# Editing a nanobody against the toxin RelE

A phenylalanine on a helix, close in space to the start of the chain, was the landmark of this site on the addiction module toxin RelE from the Patescibacteria group. The binder was a 122-residue nanobody. All structures and outcomes described here were computed, and none was tested by experiment.

Target sequence: MTYQIQVQKSAKKQLDKIPSIYRSKIGKAIDSLAFDPFQGKKLEGELRGNYSIRVWPYRIIYQIYKKELIVLIIEVGHRQGIY

Starting nanobody: QVQLVETGGGLVQAGGSLRLSCAASGNTSNISFMGWYRQAPGKQRELVAAIASDGSTKYADSVQGRFTISRDNAKNAVYLQMNSLTPEDTAVYFCNANVQFNFDRLTSQQYWGQGTQVTVSS

Numbering runs sequentially along each chain, not by an antibody scheme. At the start, binder F33, A50, A52 and K58 surrounded target F35. In the binder's third hypervariable loop, CDR3, F101, F103 and L106 lay against the target's helices, while S108 ran beside a target strand. Each variant was made from, and compared with, the best design so far, called the baseline.

## S56R and Q100K

Binder S56 in CDR2 only grazed target F35, as Q100 in CDR3 did target D31. The change was predicted to help binding, and both edits entered the baseline. R56 lay against F35 and hydrogen-bonded to target S32, while K100 rested on D31. Longer reach and a positive charge beside an acid may both have contributed.

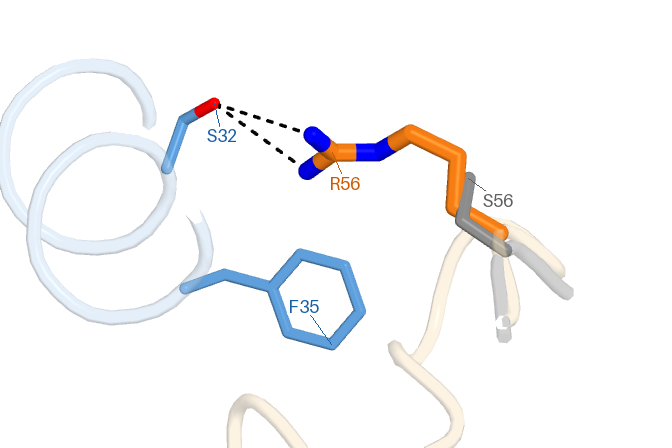
S56R beside target S32 and F35, with the old side chain gray, the new one orange and target residues blue. In every panel, a dashed line is a polar contact in that particular model; the text follows the consensus of the predictions, so the two can differ.

## A50L and S108T

Binder A50 touched target F35, and S108 lay against target I5, hydrogen-bonding to its backbone. The edits seemed to leave predicted affinity intact and were not kept. L50 and T108 made the same contacts, but binder L47 lost target M1 and K58 lost its hydrogen bonds, perhaps cancelling any gain from added bulk.

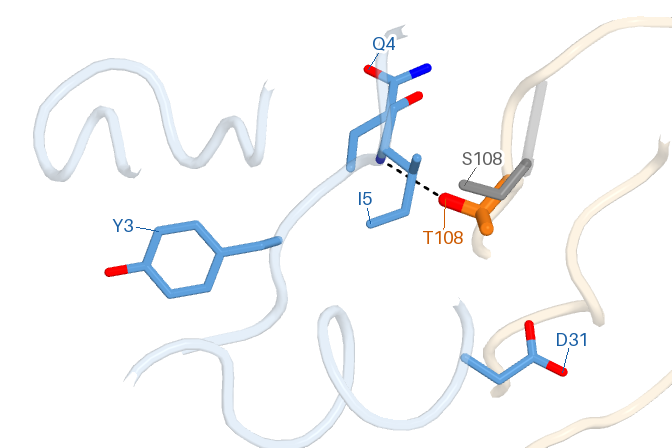
S108T with target Y3, Q4, I5 and D31.

## R56L and F103Y

Binder R56 engaged target S32 and F35, while F103 covered target R23, I26 and G27. Modelled with the target, this variant was seemingly a weaker binder and was dropped. Y103 hydrogen-bonded to the backbone of target L15, but L56 could not bond to S32. That loss, or the cost of burying a hydroxyl, may have been responsible.

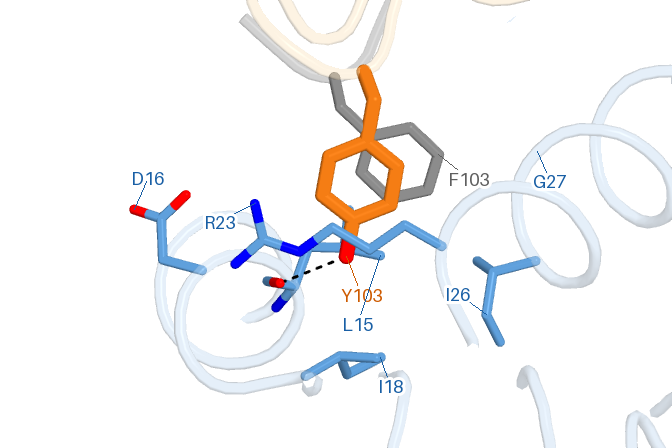
F103Y among target L15, R23, I26 and G27.

## F33S, A52R and L106G

Binder F33 in CDR1 spanned target T2, A34 and F35; A52 touched F35, and L106 touched target K12 and L15. The change was predicted to hurt binding and was discarded. S33 and R52 contacted only F35, and G106 made little contact, although binder S108 gained a backbone pairing with target I5. Poorer hydrophobic cover around F35 was a plausible cause.

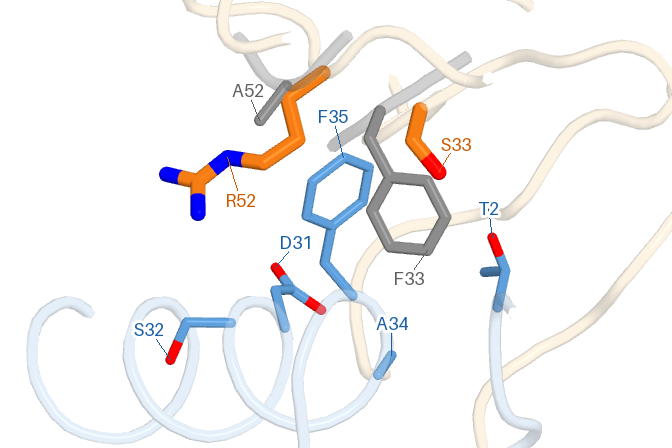
F33S and A52R near target T2, A34 and F35.

## S32D, K100T and F103Y

Binder S32 and K100 both touched target D31, and F103 lay on target R23, I26 and G27. The edits seemed to diminish predicted affinity sharply, so the baseline stood. No reliable pose emerged to explain this, though adding an acid and removing a base near D31 could have caused repulsion.

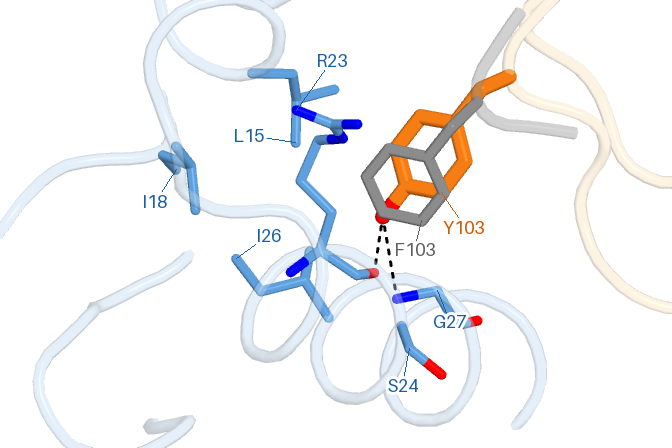
F103Y with target L15, R23, I26 and G27.

## S32E, N98L and L106D

Binder S32 touched target D31, N98 skimmed target Y3 and A34, and L106 rested on target K12 and L15. The modelled variant was seemingly a much weaker binder and was set aside. E32 brought negative charge close to D31, and binder F33 lost target T2 and A34. These costs may have outweighed a new backbone hydrogen bond between D106 and target V7.

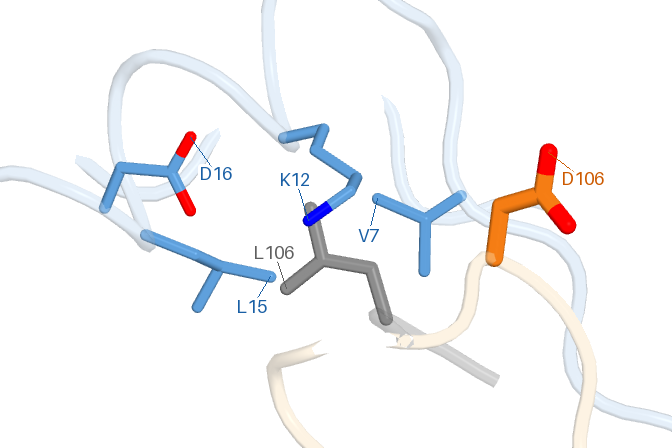
L106D beside target V7, K12, L15 and D16.

## K58F and L106Y

Binder K58 lay on target F35 and hydrogen-bonded to the target backbone at M1 and F35; L106 touched target K12 and L15. The change was predicted to hurt binding badly and was rejected. Y106 gained a hydrogen bond to target D16, but F58 could not replace lysine's bonds, and binder A52 and R56 came away from F35. Disruption around that ring probably mattered more than the gain.

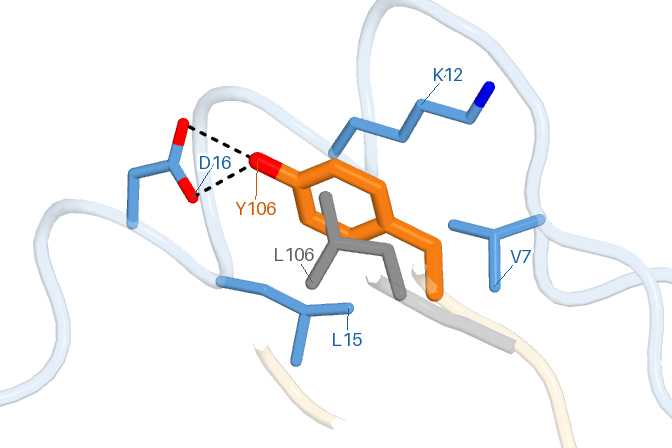
L106Y beside target V7, K12, L15 and D16.

## K58F, F103Y and S108Y

Binder K58 held target M1 and F35, F103 covered target R23, I26 and G27, and S108 adjoined target I5. The edits seemed to diminish computed affinity greatly and were not kept. The model could not place the binder with confidence. Lost lysine bonds and a bulky ring crowding the target strand were possible reasons.

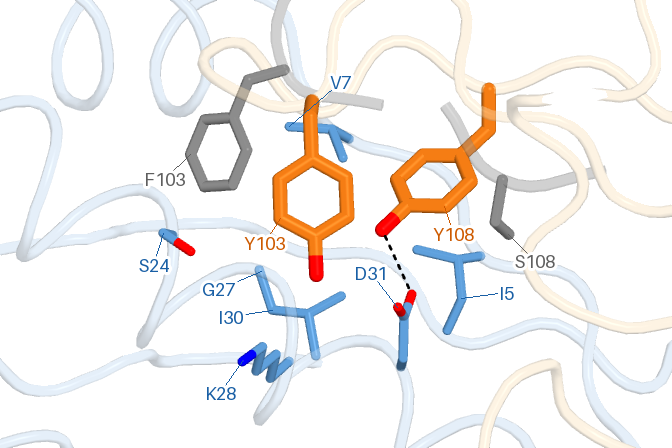
F103Y and S108Y with target I5, V7, G27, I30 and D31.

## F103D and S108R

Binder F103 sat on the target helix at R23, I26 and G27, and S108 on the target strand at I5. This variant was modelled as a far weaker binder, leaving the baseline unchanged. Its pose was uncertain, but both edits put charge where largely nonpolar surfaces had met, which would be expected to be costly.

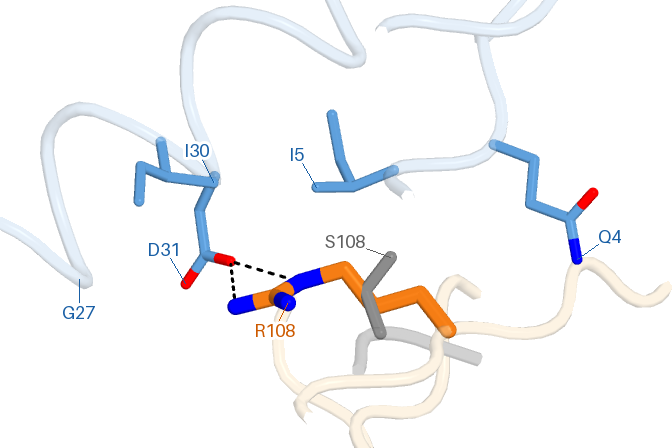
S108R with target Q4, I5, I30 and D31.

## L106N and S108T

Binder L106 contacted target K12 and L15, and S108 contacted target I5. The change was predicted to be neutral for binding and was not adopted. N106 lay against target V7 and K12, while T108 kept I5 and added a hydrogen bond from its backbone to target Q4. The leucine's hydrophobic contact was apparently dispensable.

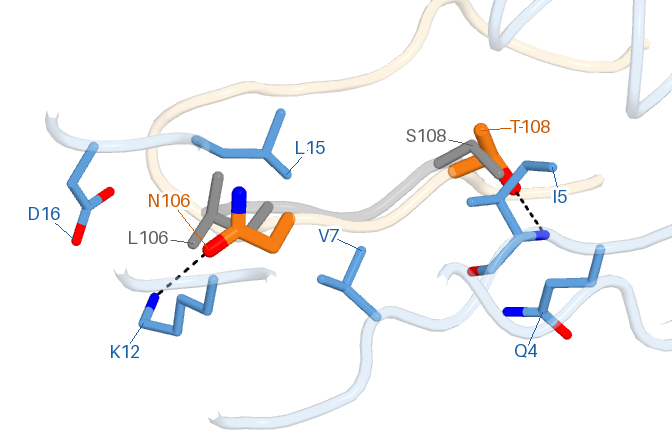
L106N and S108T along target Q4, I5, V7 and K12.

## R56F, N98D and K100Y

Binder R56 engaged target S32 and F35, N98 brushed target Y3 and A34, and K100 touched target D31. The edits seemed to diminish predicted affinity severely and were dropped. There was no dependable pose to inspect, but removing two bases and adding an acid plausibly suited the neighborhood of D31 poorly.

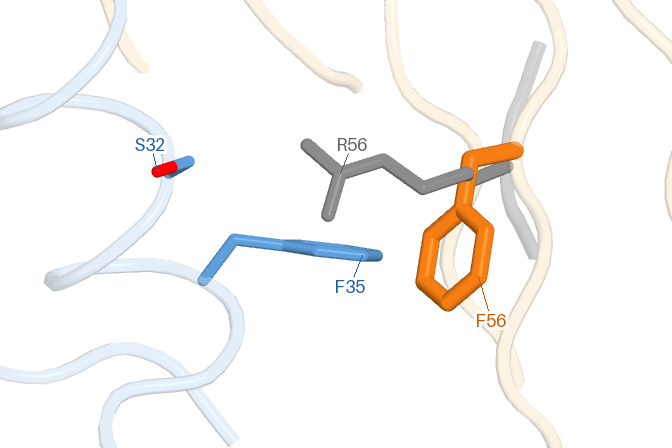
R56F with target S32 and F35.

## F33V, R56H and S108T

Binder F33 covered target T2, A34 and F35, R56 engaged target S32 and F35, and S108 held target I5. In the modelled complex, the variant was seemingly a far weaker binder, and it was discarded. T108 kept its contacts, but V33 reached only F35, and H56 scarcely met the target. The shorter side chains probably left this patch underfilled.

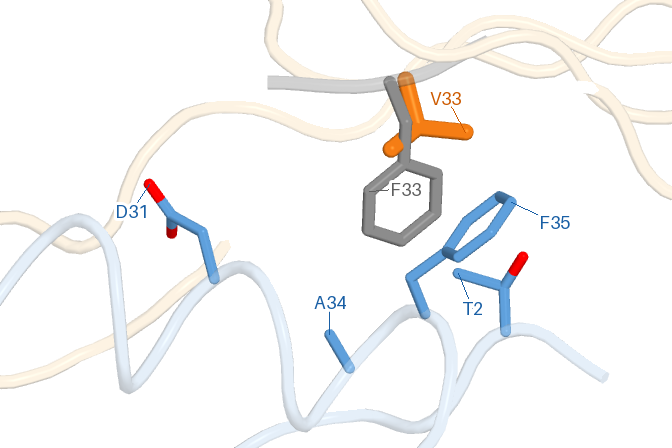
F33V near target T2, D31, A34 and F35.

## S32R, F33M and S108V

Binder S32 touched target D31, F33 spanned target T2, A34 and F35, and S108 hydrogen-bonded to target I5. The change was predicted to hurt binding greatly, so the baseline remained. R32 formed a salt bridge with D31, but binder K100 lost that residue, M33 lost A34, and V108 lacked the hydroxyl for bonding to I5. The salt bridge apparently could not repay these losses.

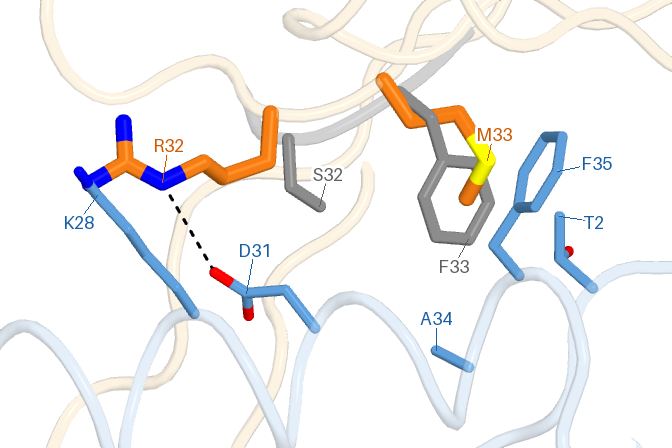
F33M and S32R near target T2, D31, A34 and F35.

## L106G and S108T

Binder L106 rested on target K12 and L15, and S108 on target I5. The edits seemed to enhance predicted affinity, and both joined the baseline. G106 only skimmed the target, T108 added a hydrogen bond to target Q4, and the backbone of binder F103 gained one to target K12.

This variant differed from the neutral L106N and S108T pair only at position 106, so glycine made the difference in that setting. Its small size and flexibility may have let CDR3 settle closer.

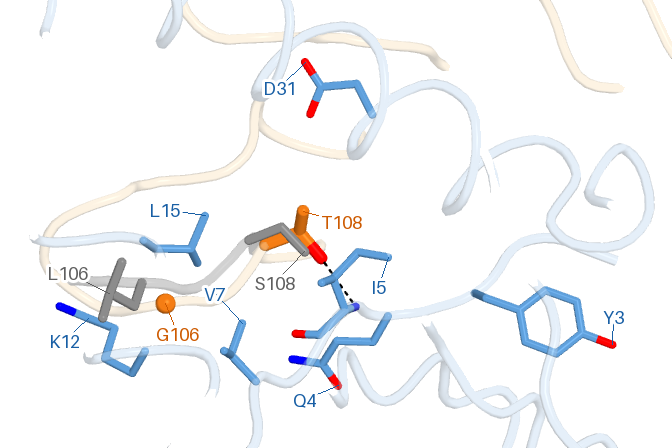
S108T and L106G along target Q4, I5, V7 and K12.

## K58D and K100R

Binder K58 hydrogen-bonded to the target backbone at M1 and F35, and K100 touched target D31. The modelled variant was seemingly a much weaker binder and was rejected. R100 kept D31, whereas D58 still touched F35 but made neither bond. K58D was the likelier cause, since a carboxylate cannot donate hydrogen bonds to backbone carbonyls.

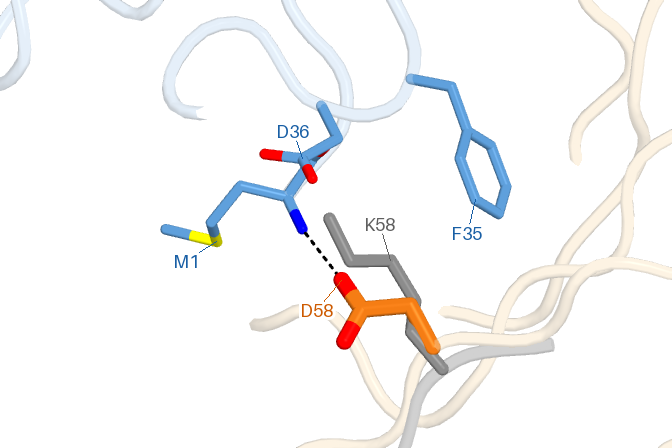
K58D with target M1, F35 and D36.

## F33I, A52L and V99T

Binder F33 covered target T2, A34 and F35, A52 touched F35, and V99 had no consistent target contact. The change was predicted to help binding, and all three edits were carried forward. I33 preserved the phenylalanine's contacts, L52 lay against F35, and T99 grazed target D31, which binder K100 no longer pressed against. A snugger aliphatic fit around F35 was plausible, though the contacts did not single out any edit.

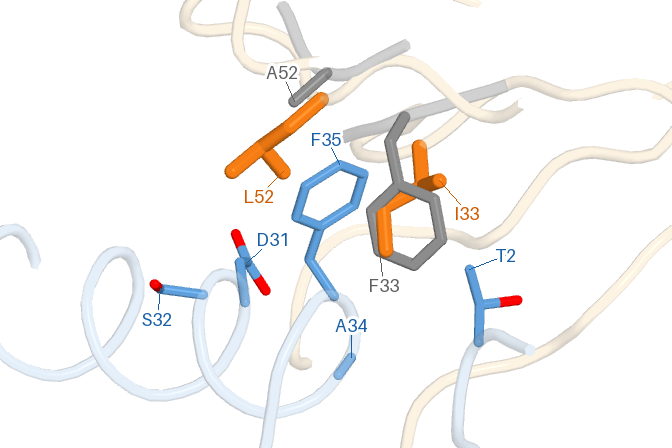
F33I and A52L around target T2, A34 and F35.

## I33L, A50F and R56Y

Binder I33 spanned target T2, A34 and F35, A50 lightly touched T2 and F35, and R56 engaged target S32 and F35. The edits seemed to diminish predicted affinity steeply and were not kept. L33 and F50 contacted only F35, while Y56 made no lasting contact. The added rings may have crowded the patch, or leucine's branching may have fitted less well than isoleucine's.

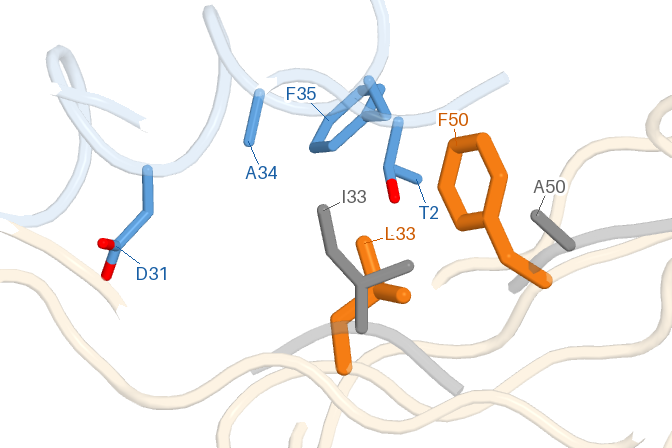
I33L and A50F near target T2, A34 and F35.

## S32K and F103H

Binder S32 touched target D31; F103 covered target L15, R23, I26 and G27, with its backbone bonded to target K12. Modelled in complex, this variant was seemingly a far weaker binder, and the baseline stood. K32 touched D31 without a salt bridge. H103 bonded to the L15 backbone but lost K12, I26 and G27, suggesting that a smaller, polar ring filled this surface poorly.

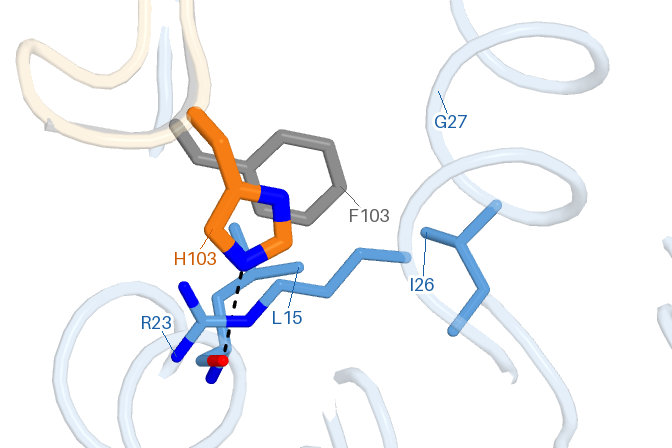
F103H among target L15, R23, I26 and G27.

## The resulting design

The best design carried F33I, A52L, S56R, V99T, Q100K, L106G and S108T. It was predicted to bind far better than the starting nanobody, with a confidently modelled interface.

Final sequence: QVQLVETGGGLVQAGGSLRLSCAASGNTSNISIMGWYRQAPGKQRELVAAILSDGRTKYADSVQGRFTISRDNAKNAVYLQMNSLTPEDTAVYFCNANTKFNFDRGTTQQYWGQGTQVTVSS

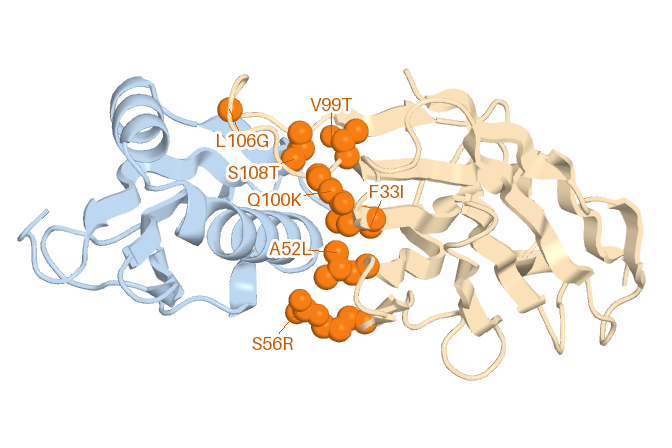
The final complex, with the target pale blue, the binder pale orange and side chains that differ from the start as orange spheres.

## What the target wanted from a binder

Around target F35, the predictions favored a fitted hydrophobic patch with hydrogen-bond donors at its edge. Binder I33 reached across target T2, A34 and F35, with L52 also against the ring. Binder R56 and K58 laid their long chains on F35 and bonded to target S32 and the target backbone, respectively. Framework Y37 and L47 held the target's N-terminus.

Along the target strand, the predictions favored small residues and backbone pairing: binder G106 with target V7, and the hydroxyl-bearing T108 with target I5. On the helices, they favored keeping binder F103, beside F101, which was never varied.

The predictions disfavored every variant that replaced binder R56, K58 or F103, put a charged residue at binder position 32, lost reach at 33, or used anything but serine or threonine at 108. Because those edits came in groups, each warning remained an inference. Overall, close fit and preserved bonds to the target backbone appeared to count for more than an added salt bridge or extra bulk.